# Fitting a minibinder to a nuclear transport factor 2 family protein

The surface this binder covers consists of an exposed helix, the loop leading into it, and nearby strand and loop residues that add both aromatic and charged side chains. It belongs to a nuclear transport factor 2 family protein from a Trueperaceae bacterium. Every structure and effect described here comes from prediction, and no binding has been measured.

Target sequence: MNDGDTNDIDSARRDRRTRAVRRYFDACNAASRSIFAEVLRADCVHYFPPNAGGPYRSRDAIADLWIGFVRAVGSSWTIDRLVCDGVQAVVEWTHFKPDAGEHIRGSEWYEFDDDDMIVGIWAHYASARDVERPANQLEGFPYEEQGYPSAPPPLDDAALASRREATGRA

Starting binder: MTKHEEIINKAVAKFTDDYDNGVVEVELESDLEEYAQPYVDEYREAMGDAADDDDIDDFELDLIDAFYRVIFERI

This is the structural model for those sequences.
Amino acid sequence: MNDGDTNDIDSARRDRRTRAVRRYFDACNAASRSIFAEVLRADCVHYFPPNAGGPYRSRDAIADLWIGFVRAVGSSWTIDRLVCDGVQAVVEWTHFKPDAGEHIRGSEWYEFDDDDMIVGIWAHYASARDVERPANQLEGFPYEEQGYPSAPPPLDDAALASRREATGRA
Amino acid sequence: MTKHEEIINKAVAKFTDDYDNGVVEVELESDLEEYAQPYVDEYREAMGDAADDDDIDDFELDLIDAFYRVIFERI
Repeated sequence: MNDGDTNDIDSARRDRRTRAVRRYFDACNAASRSIFAEVLRADCVHYFPPNAGGPYRSRDAIADLWIGFVRAVGSSWTIDRLVCDGVQAVVEWTHFKPDAGEHIRGSEWYEFDDDDMIVGIWAHYASARDVERPANQLEGFPYEEQGYPSAPPPLDDAALASRREATGRA
Repeated sequence: MTKHEEIINKAVAKFTDDYDNGVVEVELESDLEEYAQPYVDEYREAMGDAADDDDIDDFELDLIDAFYRVIFERI
């Protein structure tokens, strides 16, 4: 049972789930409910660390949250690392909040259903939340030397147009 | 300070207290719209003919975004 068909099925599922996670970040950056609907099951739950709020217990609640961030503080997100074994995925991410002059780093795990829809997201922040710091991240880790962004990369024109339509701002 | 600023500052102070003490829970933007409504009504009354429907809509959006900023400081 360790031959071709099983490996092809496992690889294809891994690739689909990897693309779903990348597409979820596309939804966040585009502030796009239709893209959220492509990848989040309607009853998807997003869990947060203590004192961060949540959980947010539906696709609509998760979408409202991230679209609200884009509207209110100009948020954007990057995937800095992604690992997927075909069953679960893990991301290291950066959440840039340009209007607040800060960014937050963390990681999160993704759970999927049999249709490869995301049904669970749980986040782990790299540090305690501190609004007085411009970066909430691991102490002493050499982020720039390791290839992590320290400023938001430009979004493409399609994402910017989508954000403006959804929120009134790019 | 404008009336717009005065009412938003008052609403944010009250919302911050209510949110931190668990008096209000927020999951959907409509939860914020419901919380905002008395302050939108207060602004409409205070401004009278000086604020048209677009001004009222702008006030409501500014207020909802101000509530989101309270939440976003914690996330």

The 75-residue binder starts with its E27, L28 and E29 against the target's R57, D60, A61, D64 and R71. Its third helix lies along the target helix, and its terminal I75 sits among the target's F48, Y56, L65 and F69. Each mutant is a set of binder replacements made on the running best, initially this design.

## 1. E27->R and D65->E

The binder's loop residue E27 rests against target R57, while D65, on its third helix, touches target A72 and forms a salt bridge with R71. With both replaced, predicted affinity decreases sharply, and the pair is dropped. The complex cannot be modelled reliably, so the new contacts are unknown. An arginine facing R57 could be repelled, but the longer acid at 65 may also contribute.

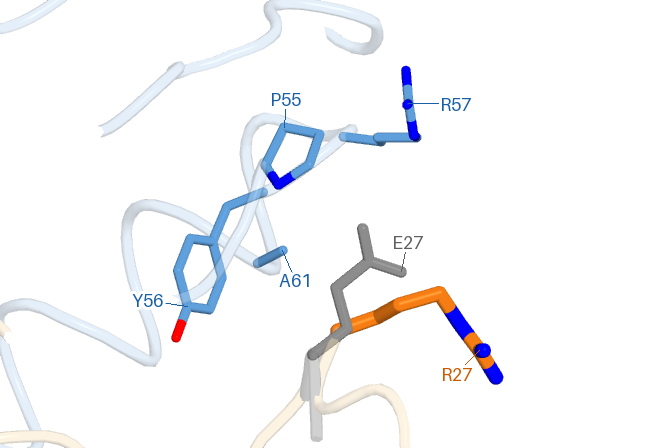
E27->R near target P55, Y56, R57 and A61, with the old side chain gray, the new one orange and the target's residues blue. These views use one predicted model apiece and draw its polar contacts as dashes; only those that persist from model to model count as bonds in the text.

## 2. D65->L and F72->L

Binder D65 pairs with target R71. Binder F72 covers target G68, F69 and A72, and its backbone hydrogen-bonds to K97. Predicted affinity is essentially unchanged, and the starting design stays. The leucine at 65 still touches R71 and A72 without the salt bridge, while L72 meets F69, V73 and K97 and keeps the backbone bond. Either both the salt bridge and the ring are dispensable, or the replacements offset each other.

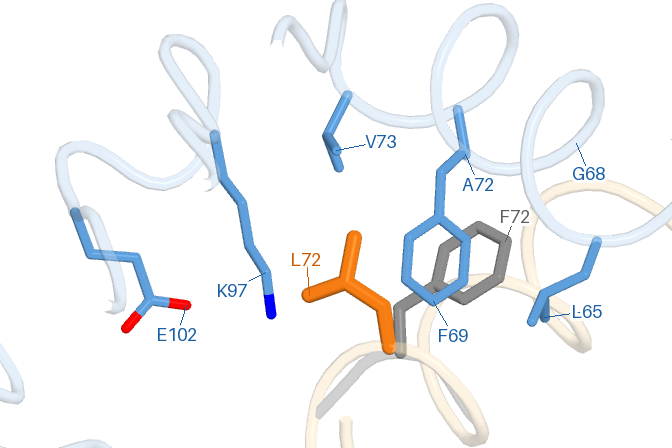
F72->L beside target G68, F69, A72, V73 and K97.

## 3. E27->Q

Binder E27, which leans on target R57, becomes an amide of similar size. This mutant is expected to be a stronger binder and becomes the running best. Q27 hydrogen-bonds to the backbone of target P55 and R57 and lies against Y56. An amide can donate hydrogen bonds as well as accept them, which may suit this loop's exposed main chain.

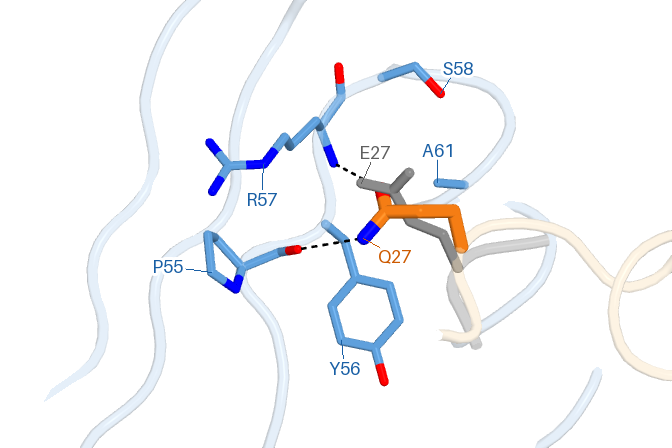
E27->Q beside target P55, Y56 and R57.

## 4. D58->N and I64->V

Both positions are on the binder's third helix, where D58 has no persistent target contact and I64 only grazes target R71. Predicted affinity holds level, and neither replacement is kept. The new residues are just as peripheral, which probably explains the indifference, although binder I75 picks up target A52.

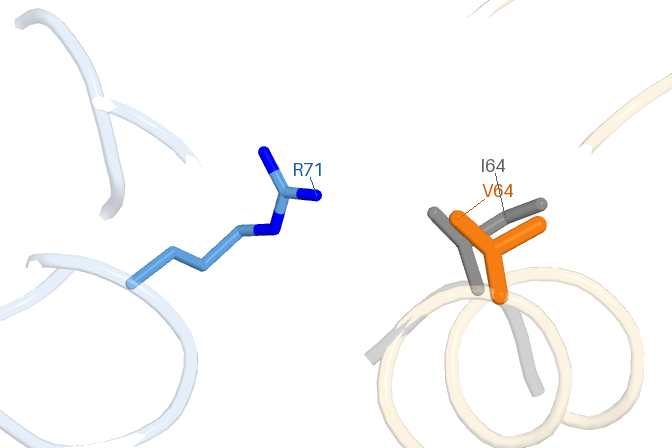
I64->V near target R71.

## 5. I71->N

Binder I71, late in the third helix, brushes target Y56 and L65. The replacement is predicted to impair binding severely and is discarded. N71 makes only glancing contact with Y56 and F69, and the neighbouring binder F72 loses target G68 and A72, though hydrogen bonds appear elsewhere. Such light contacts hardly account for the size of the effect. Asparagine is polar and a poor helix former, so it may unsettle the binder's terminus next to this hydrophobic patch.

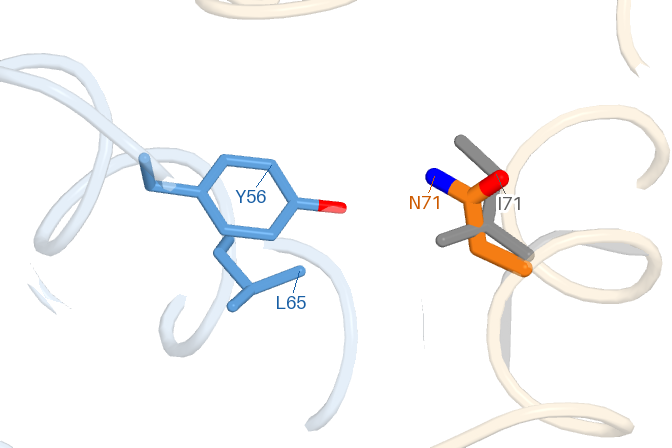
I71->N near target Y56 and L65.

## 6. D52->S and F72->S

Binder D52 lies in a loop with no lasting target contact. In the running best, binder F72 spreads over target G68, F69, A72 and V73, with its backbone bonded to K97. Predicted affinity is much higher, and both serines are carried into the new running best.

S52 remains off the interface. S72 touches F69 and V73, and its backbone bonds to both K97 and R129. Elsewhere, binder Y68 reaches target F69 and the D64 backbone, binder Y19 bonds to the target A52 backbone, and I75 gives up its bond to K97. Removing the ring may let the helix settle more closely, but the loop replacement could also matter, and neither is tested alone.

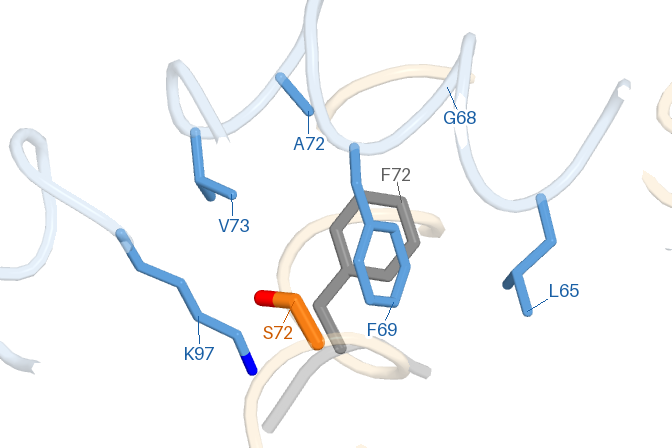
F72->S among target G68, F69, A72, V73 and K97.

## 7. I71->L

Binder I71 now sits against target F69. Exchanging it for its isomer has no appreciable effect on predicted affinity, so isoleucine stays. L71 keeps the F69 contact, while binder Y19 loses its bond to target A52 and binder R69 leaves target A72. Set beside the asparagine result, this suggests that nonpolar character matters more than branching.

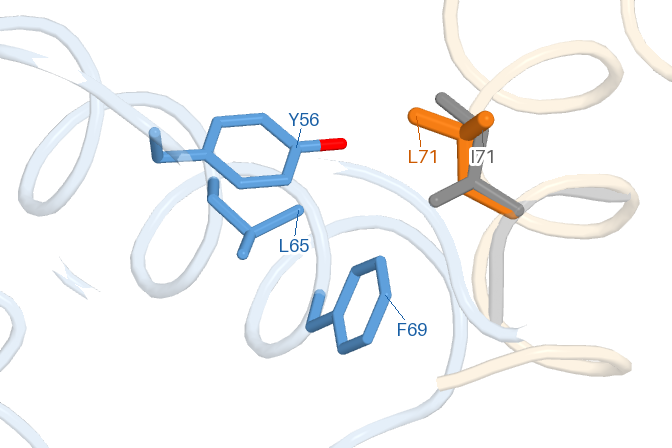
I71->L near target Y56, L65 and F69.

## 8. I75->L

The binder's last residue nestles among target F48, A52, Y56, L65, W66 and F69, with its backbone bonded to Y125. The mutant is expected to bind about as well as the running best and is not adopted. L75 retains all those contacts and adds a backbone bond to K97, while the binder's Y19 bond lapses. This largely aromatic pocket seems to accept either aliphatic shape.

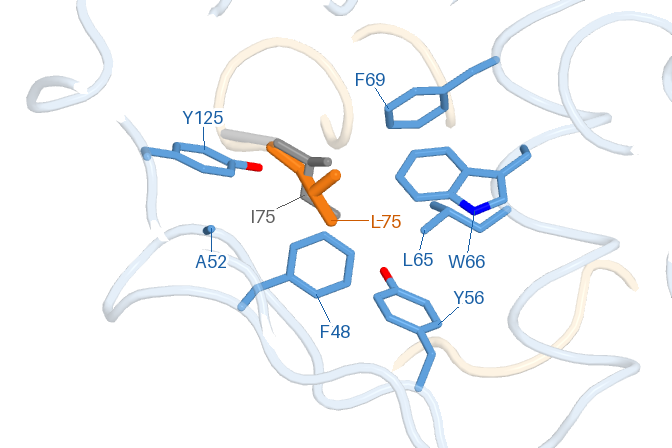
I75->L among target F48, Y56, L65, W66 and F69.

## 9. E73->M

Binder E73, near the end of the third helix, touches target V131. Predicted affinity is comparable with methionine, and the glutamate remains. M73 keeps V131 and adds a backbone bond to target R129. A nonpolar side chain brings no evident benefit, perhaps because this spot is partly exposed.

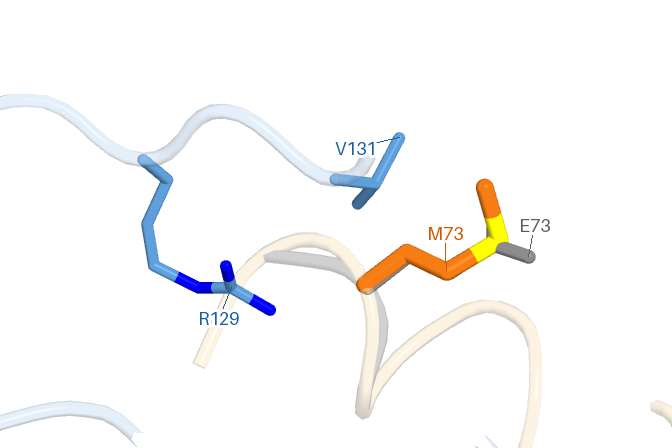
E73->M beside target R129 and V131.

## 10. E73->D

Here the binder's acid against target V131 is shortened by one carbon. Predicted affinity neither rises nor falls appreciably, leaving the running best in place. D73 still reaches V131, although binder R69 loses target A72. The extra length of glutamate appears unnecessary.

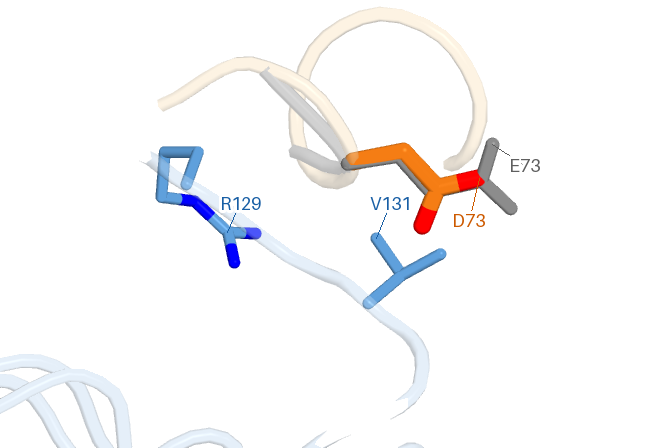
E73->D beside target R129 and V131.

## 11. Q27->E

Binder Q27, bonded to the backbone of target P55 and R57 and touching Y56, returns to its original identity. Predicted affinity stays about the same, and glutamine is retained. E27 loses P55 and Y56 but touches R57 and bonds to its backbone, a bond the starting design lacked. The advantage seen in mutant 3 therefore seems to depend on context, and may matter less once the two serines are present.

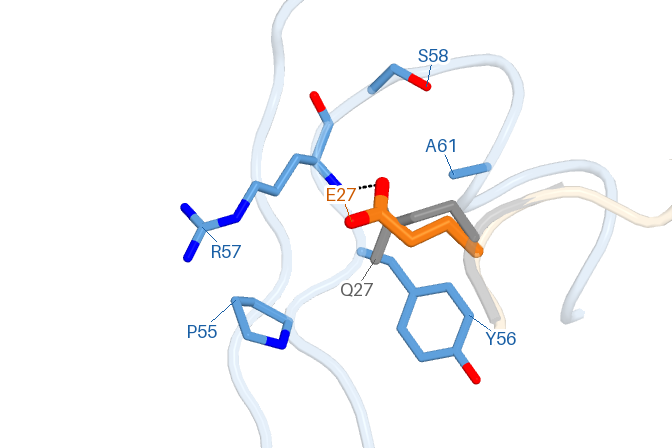
Q27->E beside target P55, Y56 and R57.

## 12. Y19->M and I71->L

Y19, on the binder's first helix, hydrogen-bonds to the target A52 backbone, and binder I71 contacts target F69. The pair is predicted to leave binding much as it was and is set aside. M19 has no regular target contact, L71 holds F69, and binder S72 and I75 each gain an interaction with target K97. Since I71->L alone is also neutral, the tyrosine's bond probably contributes little.

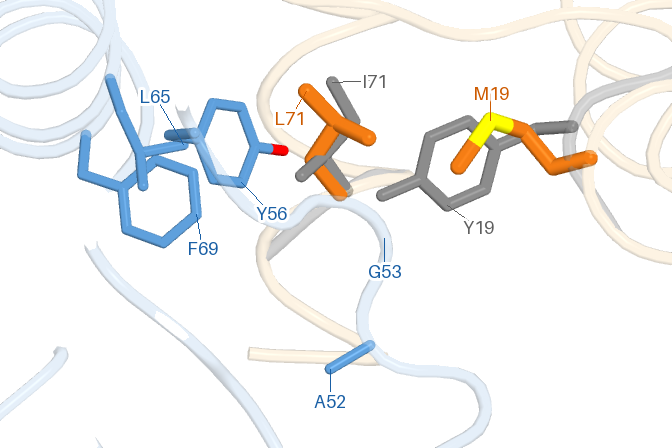
Y19->M and I71->L with target A52, G53, Y56, L65 and F69.

## 13. E73->Y

An aromatic ring takes the place of the binder glutamate next to target V131. No real change in affinity is predicted, and the running best stands. Like methionine, Y73 touches V131 and bonds to R129 through its backbone. Acidic, aliphatic and aromatic residues all fare alike here, suggesting that the target scarcely reads this side chain.

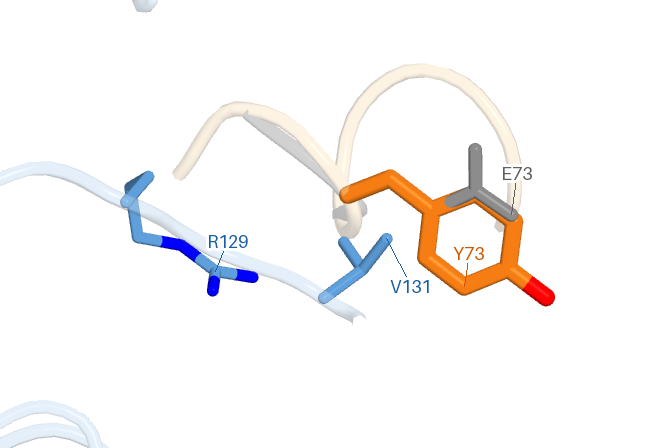
E73->Y beside target R129 and V131.

## 14. S72->T

Binder S72 contacts target F69 and V73, with backbone bonds to K97 and R129. With threonine, predicted affinity is similar, so serine is kept. T72 preserves these interactions and adds another hydrogen bond to K97, while binder R69 loses target A72. There appears to be room for a methyl group, without a net gain.

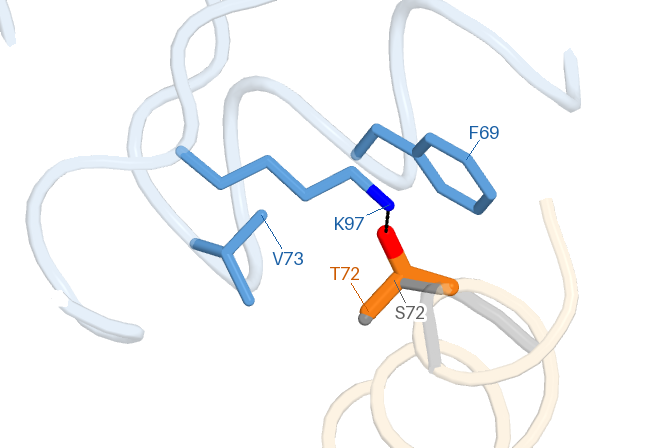
S72->T beside target F69, V73 and K97.

## 15. I71->V

The binder isoleucine against target F69 is trimmed by one carbon. This mutant is expected to be neither a stronger nor a weaker binder and is not taken forward. V71 still touches F69, though the binder's Y19 bond disappears. A smaller hydrophobe seems sufficient.

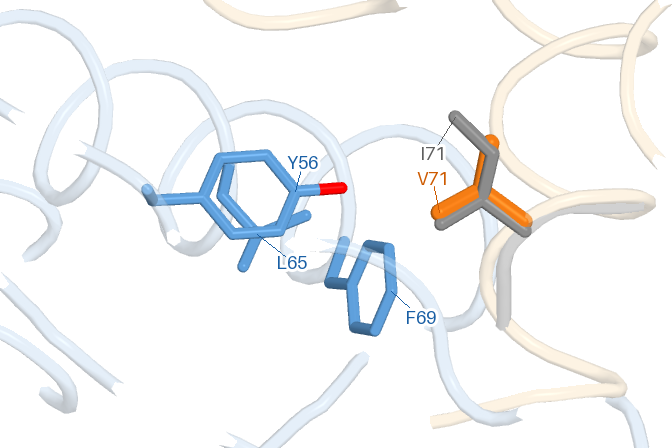
I71->V near target Y56, L65 and F69.

## What the target wants

The best design overall is mutant 6, carrying E27->Q, D52->S and F72->S. Its interface is modelled with confidence, and its predicted affinity is far above that of the start.

Final binder: MTKHEEIINKAVAKFTDDYDNGVVEVQLESDLEEYAQPYVDEYREAMGDAASDDDIDDFELDLIDAFYRVISERI

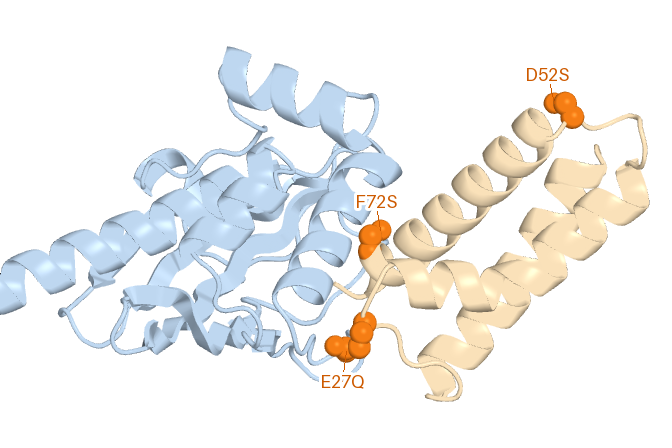
The final complex, with the target pale blue, the binder pale orange and the side chains that differ from the start as orange spheres.

The predictions favor an aliphatic binder terminus, with isoleucine or leucine at 75 in the pocket around target F48, Y56, L65, W66 and F69, and isoleucine, leucine or valine at 71 against F69. At binder 72 they favor serine or threonine, with the backbone bonded to target K97 and R129, although that benefit is seen only alongside S52.

At binder 27, glutamine suits the target's P55 to R57 backbone, and glutamate does about as well in the final context. Binder L28, E29 and Y68 engage the target helix but are never varied. Binder D65 pairs with target R71, though that salt bridge may be dispensable, and positions 19 and 73 look permissive. What the predictions argue against is asparagine at binder 71, and arginine at 27 combined with glutamate at 65.